Biochemist: The target is a DUF2147 domain-containing protein from Hyphomicrobiales: MNRRTSFLLAFPLAAAPGLAEASELAGVWARGDGKARVLVEQCGDDLCATNVWVRPGTRNERVGDTLVMDVDPVGPSRYEGRARDVRRGLTYSMEISLDGAAMETRGCILGKLICRSANWTSLN

The starting binder is this nanobody: QVQLQESGGGLVQPGGSLRLSCAASGFTISNYIVSWVRQAPGEGREWVSVIIPAIDEIYYVDSVKGRFTIARDNVKNTLYLLMDSLKSDDTAVYYCAKATITPDGKTRTYWGQGTQVTVSS

A model of the two together, with the target as the first chain:
Amino acid sequence: MNRRTSFLLAFPLAAAPGLAEASELAGVWARGDGKARVLVEQCGDDLCATNVWVRPGTRNERVGDTLVMDVDPVGPSRYEGRARDVRRGLTYSMEISLDGAAMETRGCILGKLICRSANWTSLN
Amino acid sequence: QVQLQESGGGLVQPGGSLRLSCAASGFTISNYIVSWVRQAPGEGREWVSVIIPAIDEIYYVDSVKGRFTIARDNVKNTLYLLMDSLKSDDTAVYYCAKATITPDGKTRTYWGQGTQVTVSS
Repeated sequence: MNRRTSFLLAFPLAAAPGLAEASELAGVWARGDGKARVLVEQCGDDLCATNVWVRPGTRNERVGDTLVMDVDPVGPSRYEGRARDVRRGLTYSMEISLDGAAMETRGCILGKLICRSANWTSLN
Repeated sequence: QVQLQESGGGLVQPGGSLRLSCAASGFTISNYIVSWVRQAPGEGREWVSVIIPAIDEIYYVDSVKGRFTIARDNVKNTLYLLMDSLKSDDTAVYYCAKATITPDGKTRTYWGQGTQVTVSS
């Protein structure tokens, strides 16, 4: 078991989210490569993106894989913070932008030296 | 205790090749982010190449892609940098490094003492 079972909360120097933090991020999203669908929902003080479907034959992903996100709004439909890959134990910086039913995520480590981006479509 | 000992640097002509070695002790290199970082005179440190075992990824800075290769020998617990087609801009002290990313996303880095690479005619 990881001793770090909870994330440090972001400082609320900006307007803190109300009861439904980052509610436009919640729901089911399909990844643009067609290999995964995730459910984004509140988990404790964070958001969790959990693989609810993975295309058969996909390597290195499983149903139940969870990304624990501690993100704050930084502009209209834009979020920044951190995301922890639970199974791999790796923490990314995370940037998220929304445009209607489209979402783009960008995760980086070692500052912004190594980054991965994904596009998502809402299935709501 | 973590120790990193670099070797293999030297003076080489442009277009030449070198192999840098980093003998590691106090940790198993296959389990950690390991890297080569260089520092040219009067400049900051620059990541040259990084291995991230958790996601099976290798990074190279654009200026060395196709010319440098990072490799590990897990039996000898040794990290290598194979440098081909060397240019004067590659002149720097090269450091082997072990990096850990903390849960809050910050990087902690342990450095060796470095080995000098000089590319000059």

Structural biologist: All structures and binding effects here are predicted, not measured, and may be mistaken.

Biochemist: Numbering sequentially along each chain, can you tell me whether glutamate in place of the binder's Tyr59 improves or worsens binding?

Structural biologist: It greatly worsens predicted binding, so the start remains the parent sequence. Tyr59, in CDR2, lies against the target's Leu113 and Ile114, whereas the variant cannot be placed reliably. A charge probably suits those hydrophobic strand residues poorly.

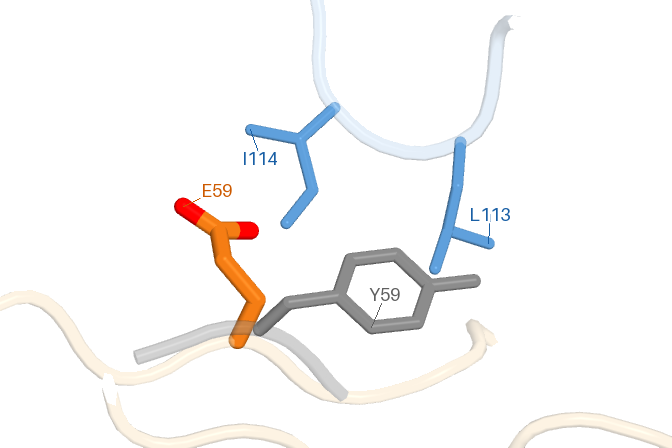
Glutamate (orange) in place of Tyr59 (gray), overlaid on the parent's pose beside target Leu113 and Ile114 (blue). In every panel, a dashed line is a polar contact in that particular model; the discussion ignores those that don't recur across predictions.

Biochemist: Could valine in place of Ile52, with glutamine in place of Tyr59, boost affinity?

Structural biologist: No, binding is predicted to fall sharply. These CDR2 residues normally cover the target's Ile109, Leu113 and Ile114, and without them the docking is uncertain. Either substitution could be responsible.

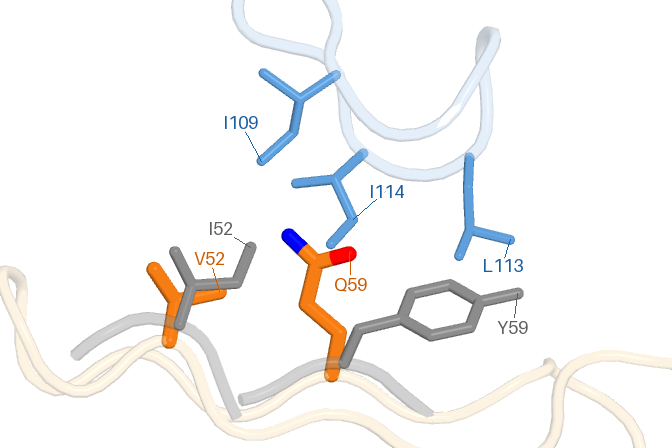
Valine in place of Ile52 and glutamine in place of Tyr59, overlaid on the parent's pose near target Ile109, Leu113 and Ile114.

Biochemist: Is binding gained or reduced with valine in place of Tyr59?

Structural biologist: Much reduced, in the prediction, and no convincing complex emerges. Valine is hydrophobic but may be too short to span the target's Leu113 and Ile114 as the ring does.

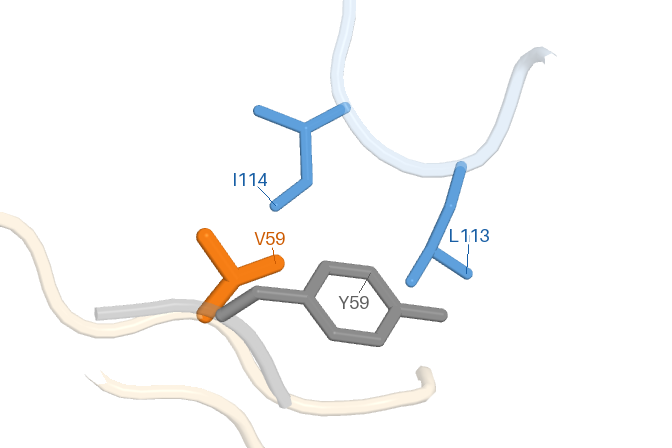
Valine in place of Tyr59, overlaid on the parent's pose near target Leu113 and Ile114.

Biochemist: Does proline in place of Gly105, in CDR3, improve or worsen binding?

Structural biologist: It worsens modelled binding severely. Glycine grazes the target's Arg82 and Thr91; with proline, the binder's position is unresolved. The loop may need a backbone shape that proline cannot adopt.

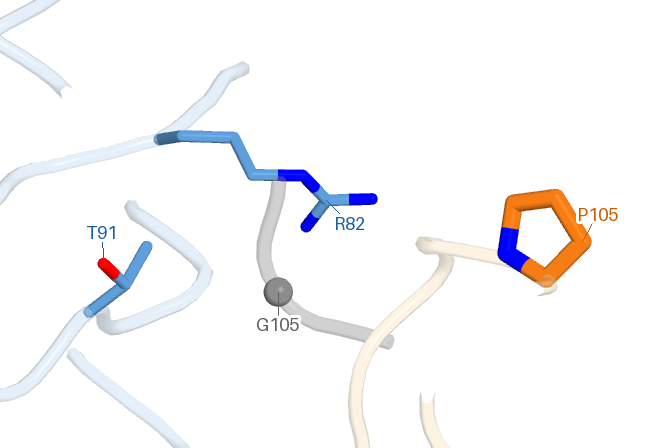
Proline in place of Gly105, overlaid on the parent's pose near target Arg82 and Thr91.

Biochemist: Could aspartate in place of Thr102 strengthen binding?

Structural biologist: No, it is expected to stay level, so the parent sequence stands. Either CDR3 residue only brushes the target's Thr91. The backbone hydrogen bond between binder Asp104 and target Arg82 disappears, at no evident cost.

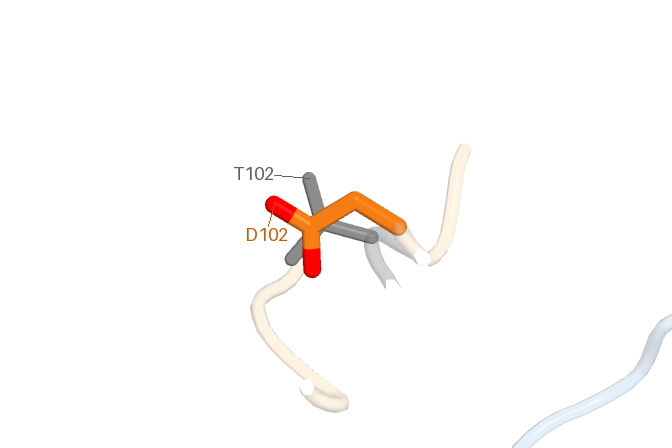
Aspartate in place of Thr102, with no target residue close enough to show.

Biochemist: Is binding gained or reduced with glutamine in place of Ala54?

Structural biologist: Gained, by prediction, and this becomes the parent sequence. Alanine, in CDR2, scarcely reaches the target's loop residue Arg88. Glutamine makes a backbone hydrogen bond with it and rests against target Leu90, so its extra reach plausibly helps.

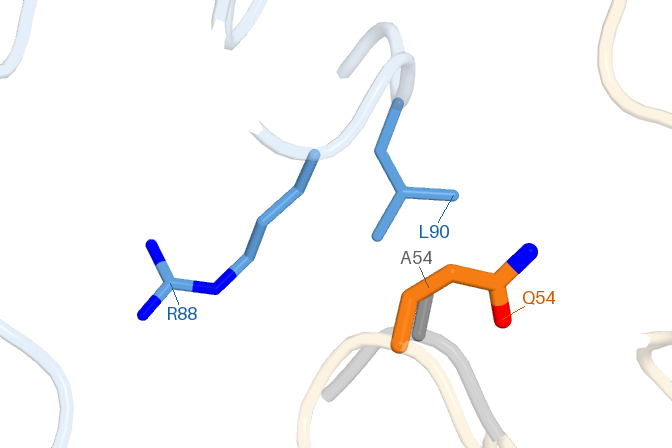
Glutamine in place of Ala54, beside target Arg88 and Leu90.

Biochemist: Can you tell me whether glycine in place of Glu57, with isoleucine in place of Gly105, helps or hurts?

Structural biologist: It hurts predicted binding badly, so neither is kept. In the parent sequence, CDR2's Glu57 forms a salt bridge with target Arg116 and Gly105 skims target Thr91; the variant has no dependable placement. Losing the bridge, constraining CDR3, or both might explain it.

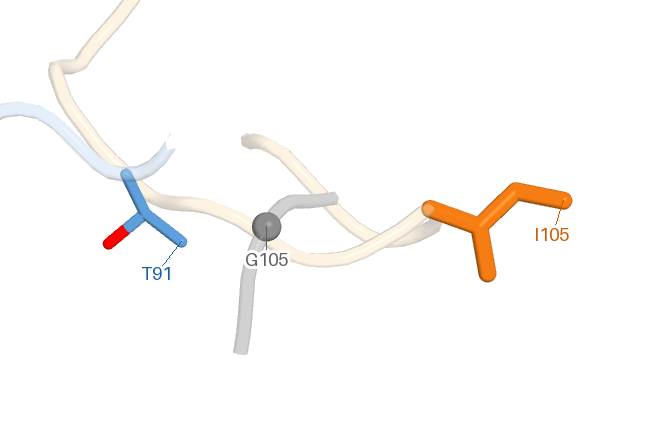
Isoleucine in place of Gly105, overlaid on the parent's pose near target Thr91.

Biochemist: Could valine in place of Ala99 boost affinity?

Structural biologist: Yes, computed binding improves, and Val99 joins the parent sequence. Both residues at this CDR3 position make only glancing contact with the target's Leu110, so the contacts don't explain the gain.

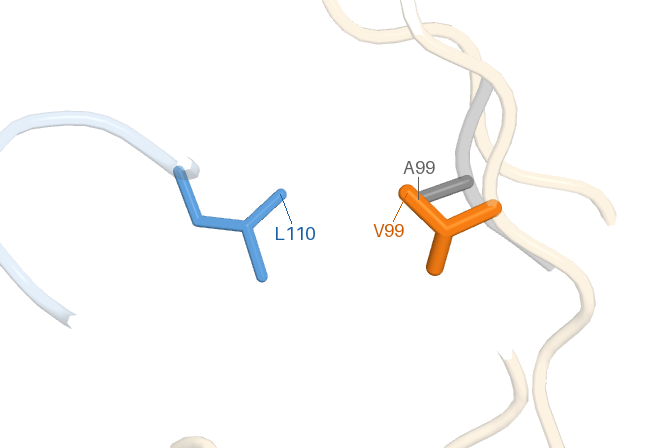
Valine in place of Ala99, beside target Leu110.

Biochemist: Is binding gained or reduced with aspartate in place of Tyr59?

Structural biologist: Greatly reduced in the model, so tyrosine stays. Aspartate still meets the target's Ile114 but loses Leu113. The binder's Val50 and Ile52 also lose their packing against target Leu110 and Ile109, respectively, suggesting that a short, charged residue unsettles the wider hydrophobic patch.

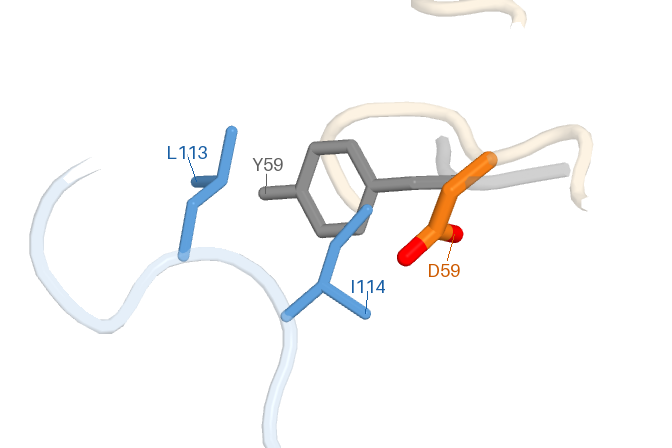
Aspartate in place of Tyr59, beside target Leu113 and Ile114.

Biochemist: Does tyrosine in place of Asp56 improve or worsen binding?

Structural biologist: Neither; the prediction is neutral, and Asp56 stays. This CDR2 aspartate lightly touches the target's Arg59 and Asn60. Tyrosine settles against Asn60, apparently to little benefit.

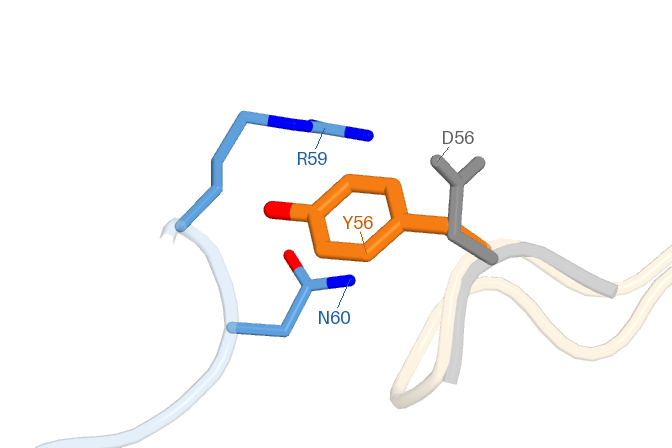
Tyrosine in place of Asp56, beside target Arg59 and Asn60.

Biochemist: Could tyrosine in place of Glu57, with serine in place of Thr102, boost binding?

Structural biologist: Yes, this step improves predicted binding, and both enter the parent sequence. Glu57 by now only grazes the target's Arg116, whereas tyrosine lies against its Ile114. Serine, like threonine, brushes target Thr91, and binder Gln54 loses its hydrogen bond to target Arg88. Added hydrophobic packing is a plausible cause, but neither substitution is tested alone.

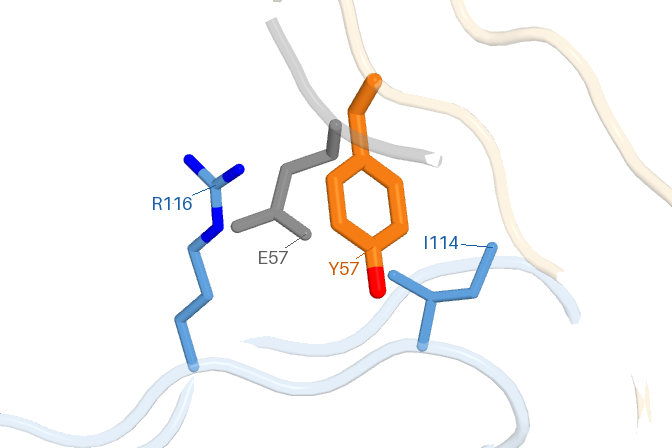
Tyrosine in place of Glu57, beside target Ile114 and Arg116.

Biochemist: Is binding gained or reduced with tyrosine in place of Gln54?

Structural biologist: Sharply reduced, as modelled. The residue trades contact with the target's Leu90 for Arg88. Binder Tyr57 and Ile101 gain contacts with target Arg116 and Thr91, respectively, but these apparently don't compensate.

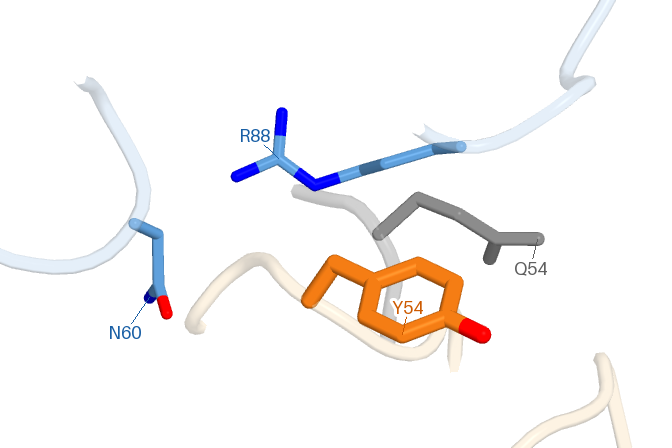
Tyrosine in place of Gln54, with the parent overlaid on the new pose, near target Asn60 and Arg88.

Biochemist: Does aspartate in place of Gln54 improve or worsen binding?

Structural biologist: It greatly worsens computed binding, so glutamine stays. Aspartate gives up the target's Leu90 and hardly reaches Arg88. Alanine, tyrosine and aspartate all lack glutamine's packing against Leu90, which suggests that contact matters.

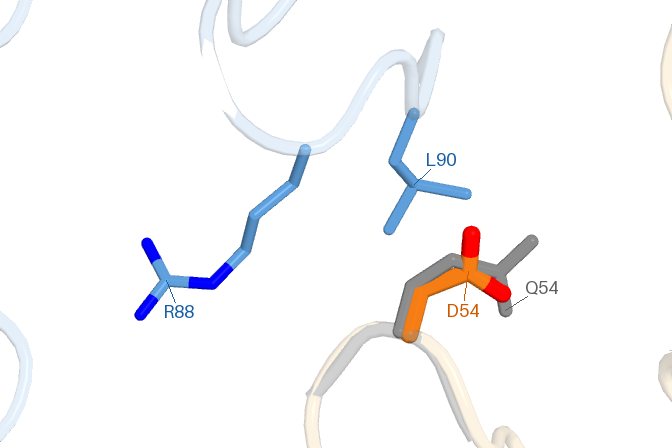
Aspartate in place of Gln54, beside target Arg88 and Leu90.

Biochemist: Could tryptophan in place of Tyr59 boost affinity?

Structural biologist: No, predicted binding stays level, and tyrosine is retained. Both cover the target's Leu113 and Ile114, so a broad aromatic face seems to be what counts.

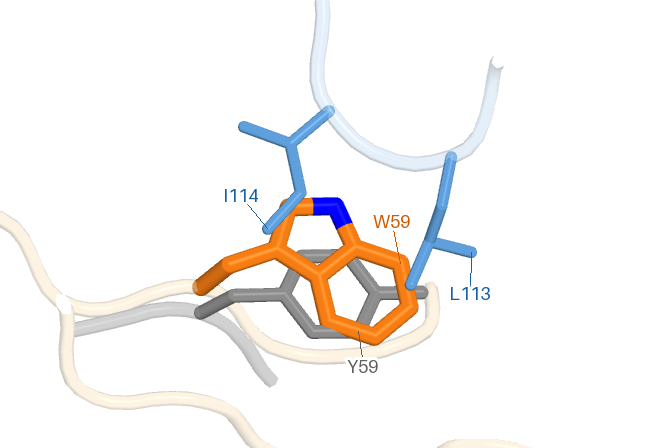
Tryptophan in place of Tyr59, beside target Leu113 and Ile114.

Biochemist: Is binding gained or reduced with glutamine in place of Asp104?

Structural biologist: Neither; it's about unchanged in the model, and aspartate remains. The backbone hydrogen bond from CDR3 to the target's Arg82 gives way to faint contacts with Arg82 and Thr91. Again that bond looks dispensable.

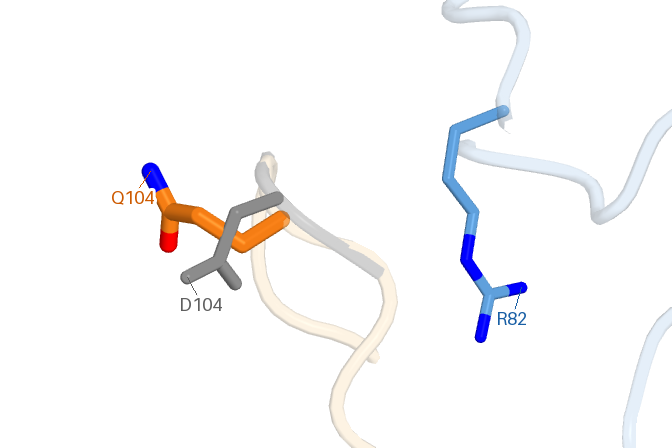
Glutamine in place of Asp104, beside target Arg82.

Biochemist: Can you tell me whether phenylalanine in place of Val50 improves or worsens binding?

Structural biologist: It worsens predicted binding greatly, so valine stays. This CDR2 residue sits against the target's Leu110. Phenylalanine reaches Leu113 too, and binder Gln54 regains its hydrogen bond to target Arg88. Those contacts don't explain the loss, though the ring may crowd the interface.

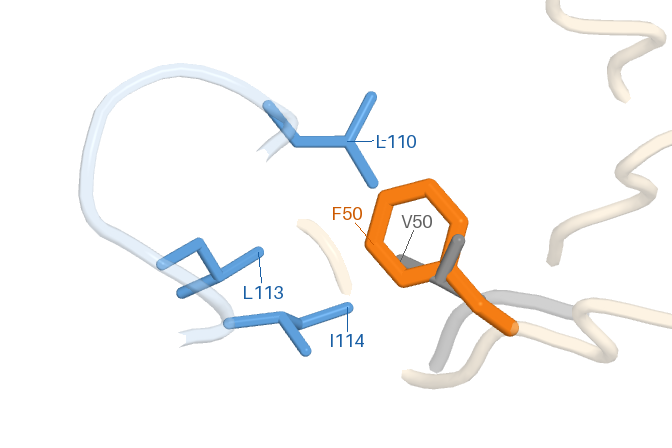
Phenylalanine in place of Val50, beside target Leu110, Leu113 and Ile114.

Biochemist: Could leucine in place of both Ile52 and Tyr59 strengthen binding?

Structural biologist: No, a large drop is predicted, and neither is kept. The original pair covers the target's Ile109, Leu113 and Ile114, while the variant's binding mode is uncertain. Shape probably matters alongside hydrophobicity, though this step cannot separate the substitutions.

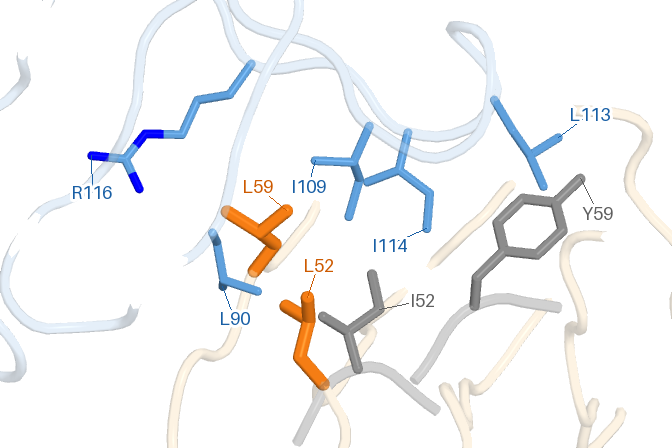
Leucine in place of both Ile52 and Tyr59, near target Ile109, Leu113 and Ile114.

Biochemist: Is binding gained or reduced with leucine in place of Ile55?

Structural biologist: Neither; computed binding is about the same, so Ile55 remains. From CDR2, it skims the target's Arg88, Leu90, Tyr92 and Arg116. Leucine sits more firmly against Leu90 without a clear advantage.

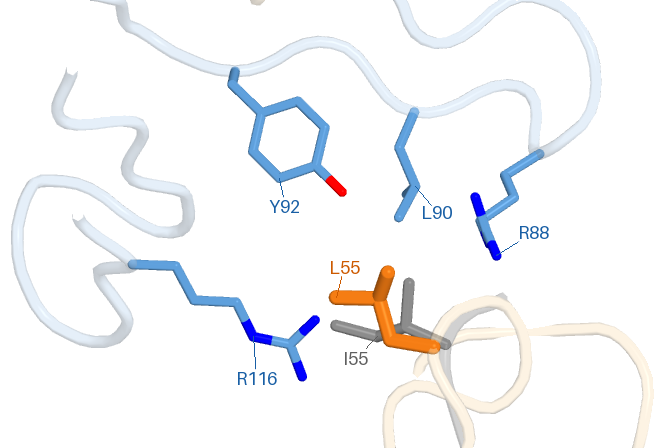
Leucine in place of Ile55, beside target Arg88, Leu90, Tyr92 and Arg116.

Biochemist: Which design comes out best overall?

Structural biologist: The one carrying Gln54, Tyr57, Val99 and Ser102, which has a confidently modelled interface and is predicted to bind far better than the start: QVQLQESGGGLVQPGGSLRLSCAASGFTISNYIVSWVRQAPGEGREWVSVIIPQIDYIYYVDSVKGRFTIARDNVKNTLYLLMDSLKSDDTAVYYCAKVTISPDGKTRTYWGQGTQVTVSS

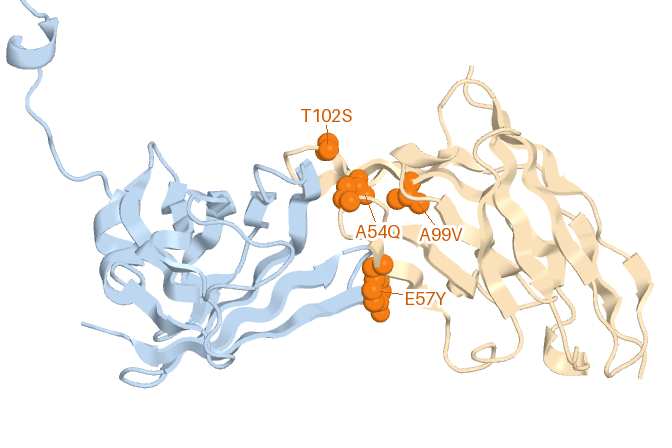
The whole final complex, with the target pale blue, the binder pale orange and side chains that differ from the start as orange spheres.

Biochemist: What does this target want from a binder?

Structural biologist: The predictions favor a well-fitted hydrophobic surface over the target's Ile109, Leu110, Leu113 and Ile114. The binder supplies it through framework Trp47, a compact Val50, Ile52, Tyr57, Ile101 and an aromatic residue at 59, either tyrosine or tryptophan. They also favor glutamine at 54, reaching target Leu90, and valine at 99, while Tyr57 and Ser102 are supported only as a pair. In CDR3, Pro103 and Asp104 make backbone hydrogen bonds with target Thr91 and Arg82, though the latter bond seems optional.

The predicted liabilities in the binder are acidic or small side chains at 59, phenylalanine at 50, tyrosine or aspartate at 54, and proline at 105, where glycine is the safer choice. Extra contact alone, as at 55 and 56, brings no expected gain.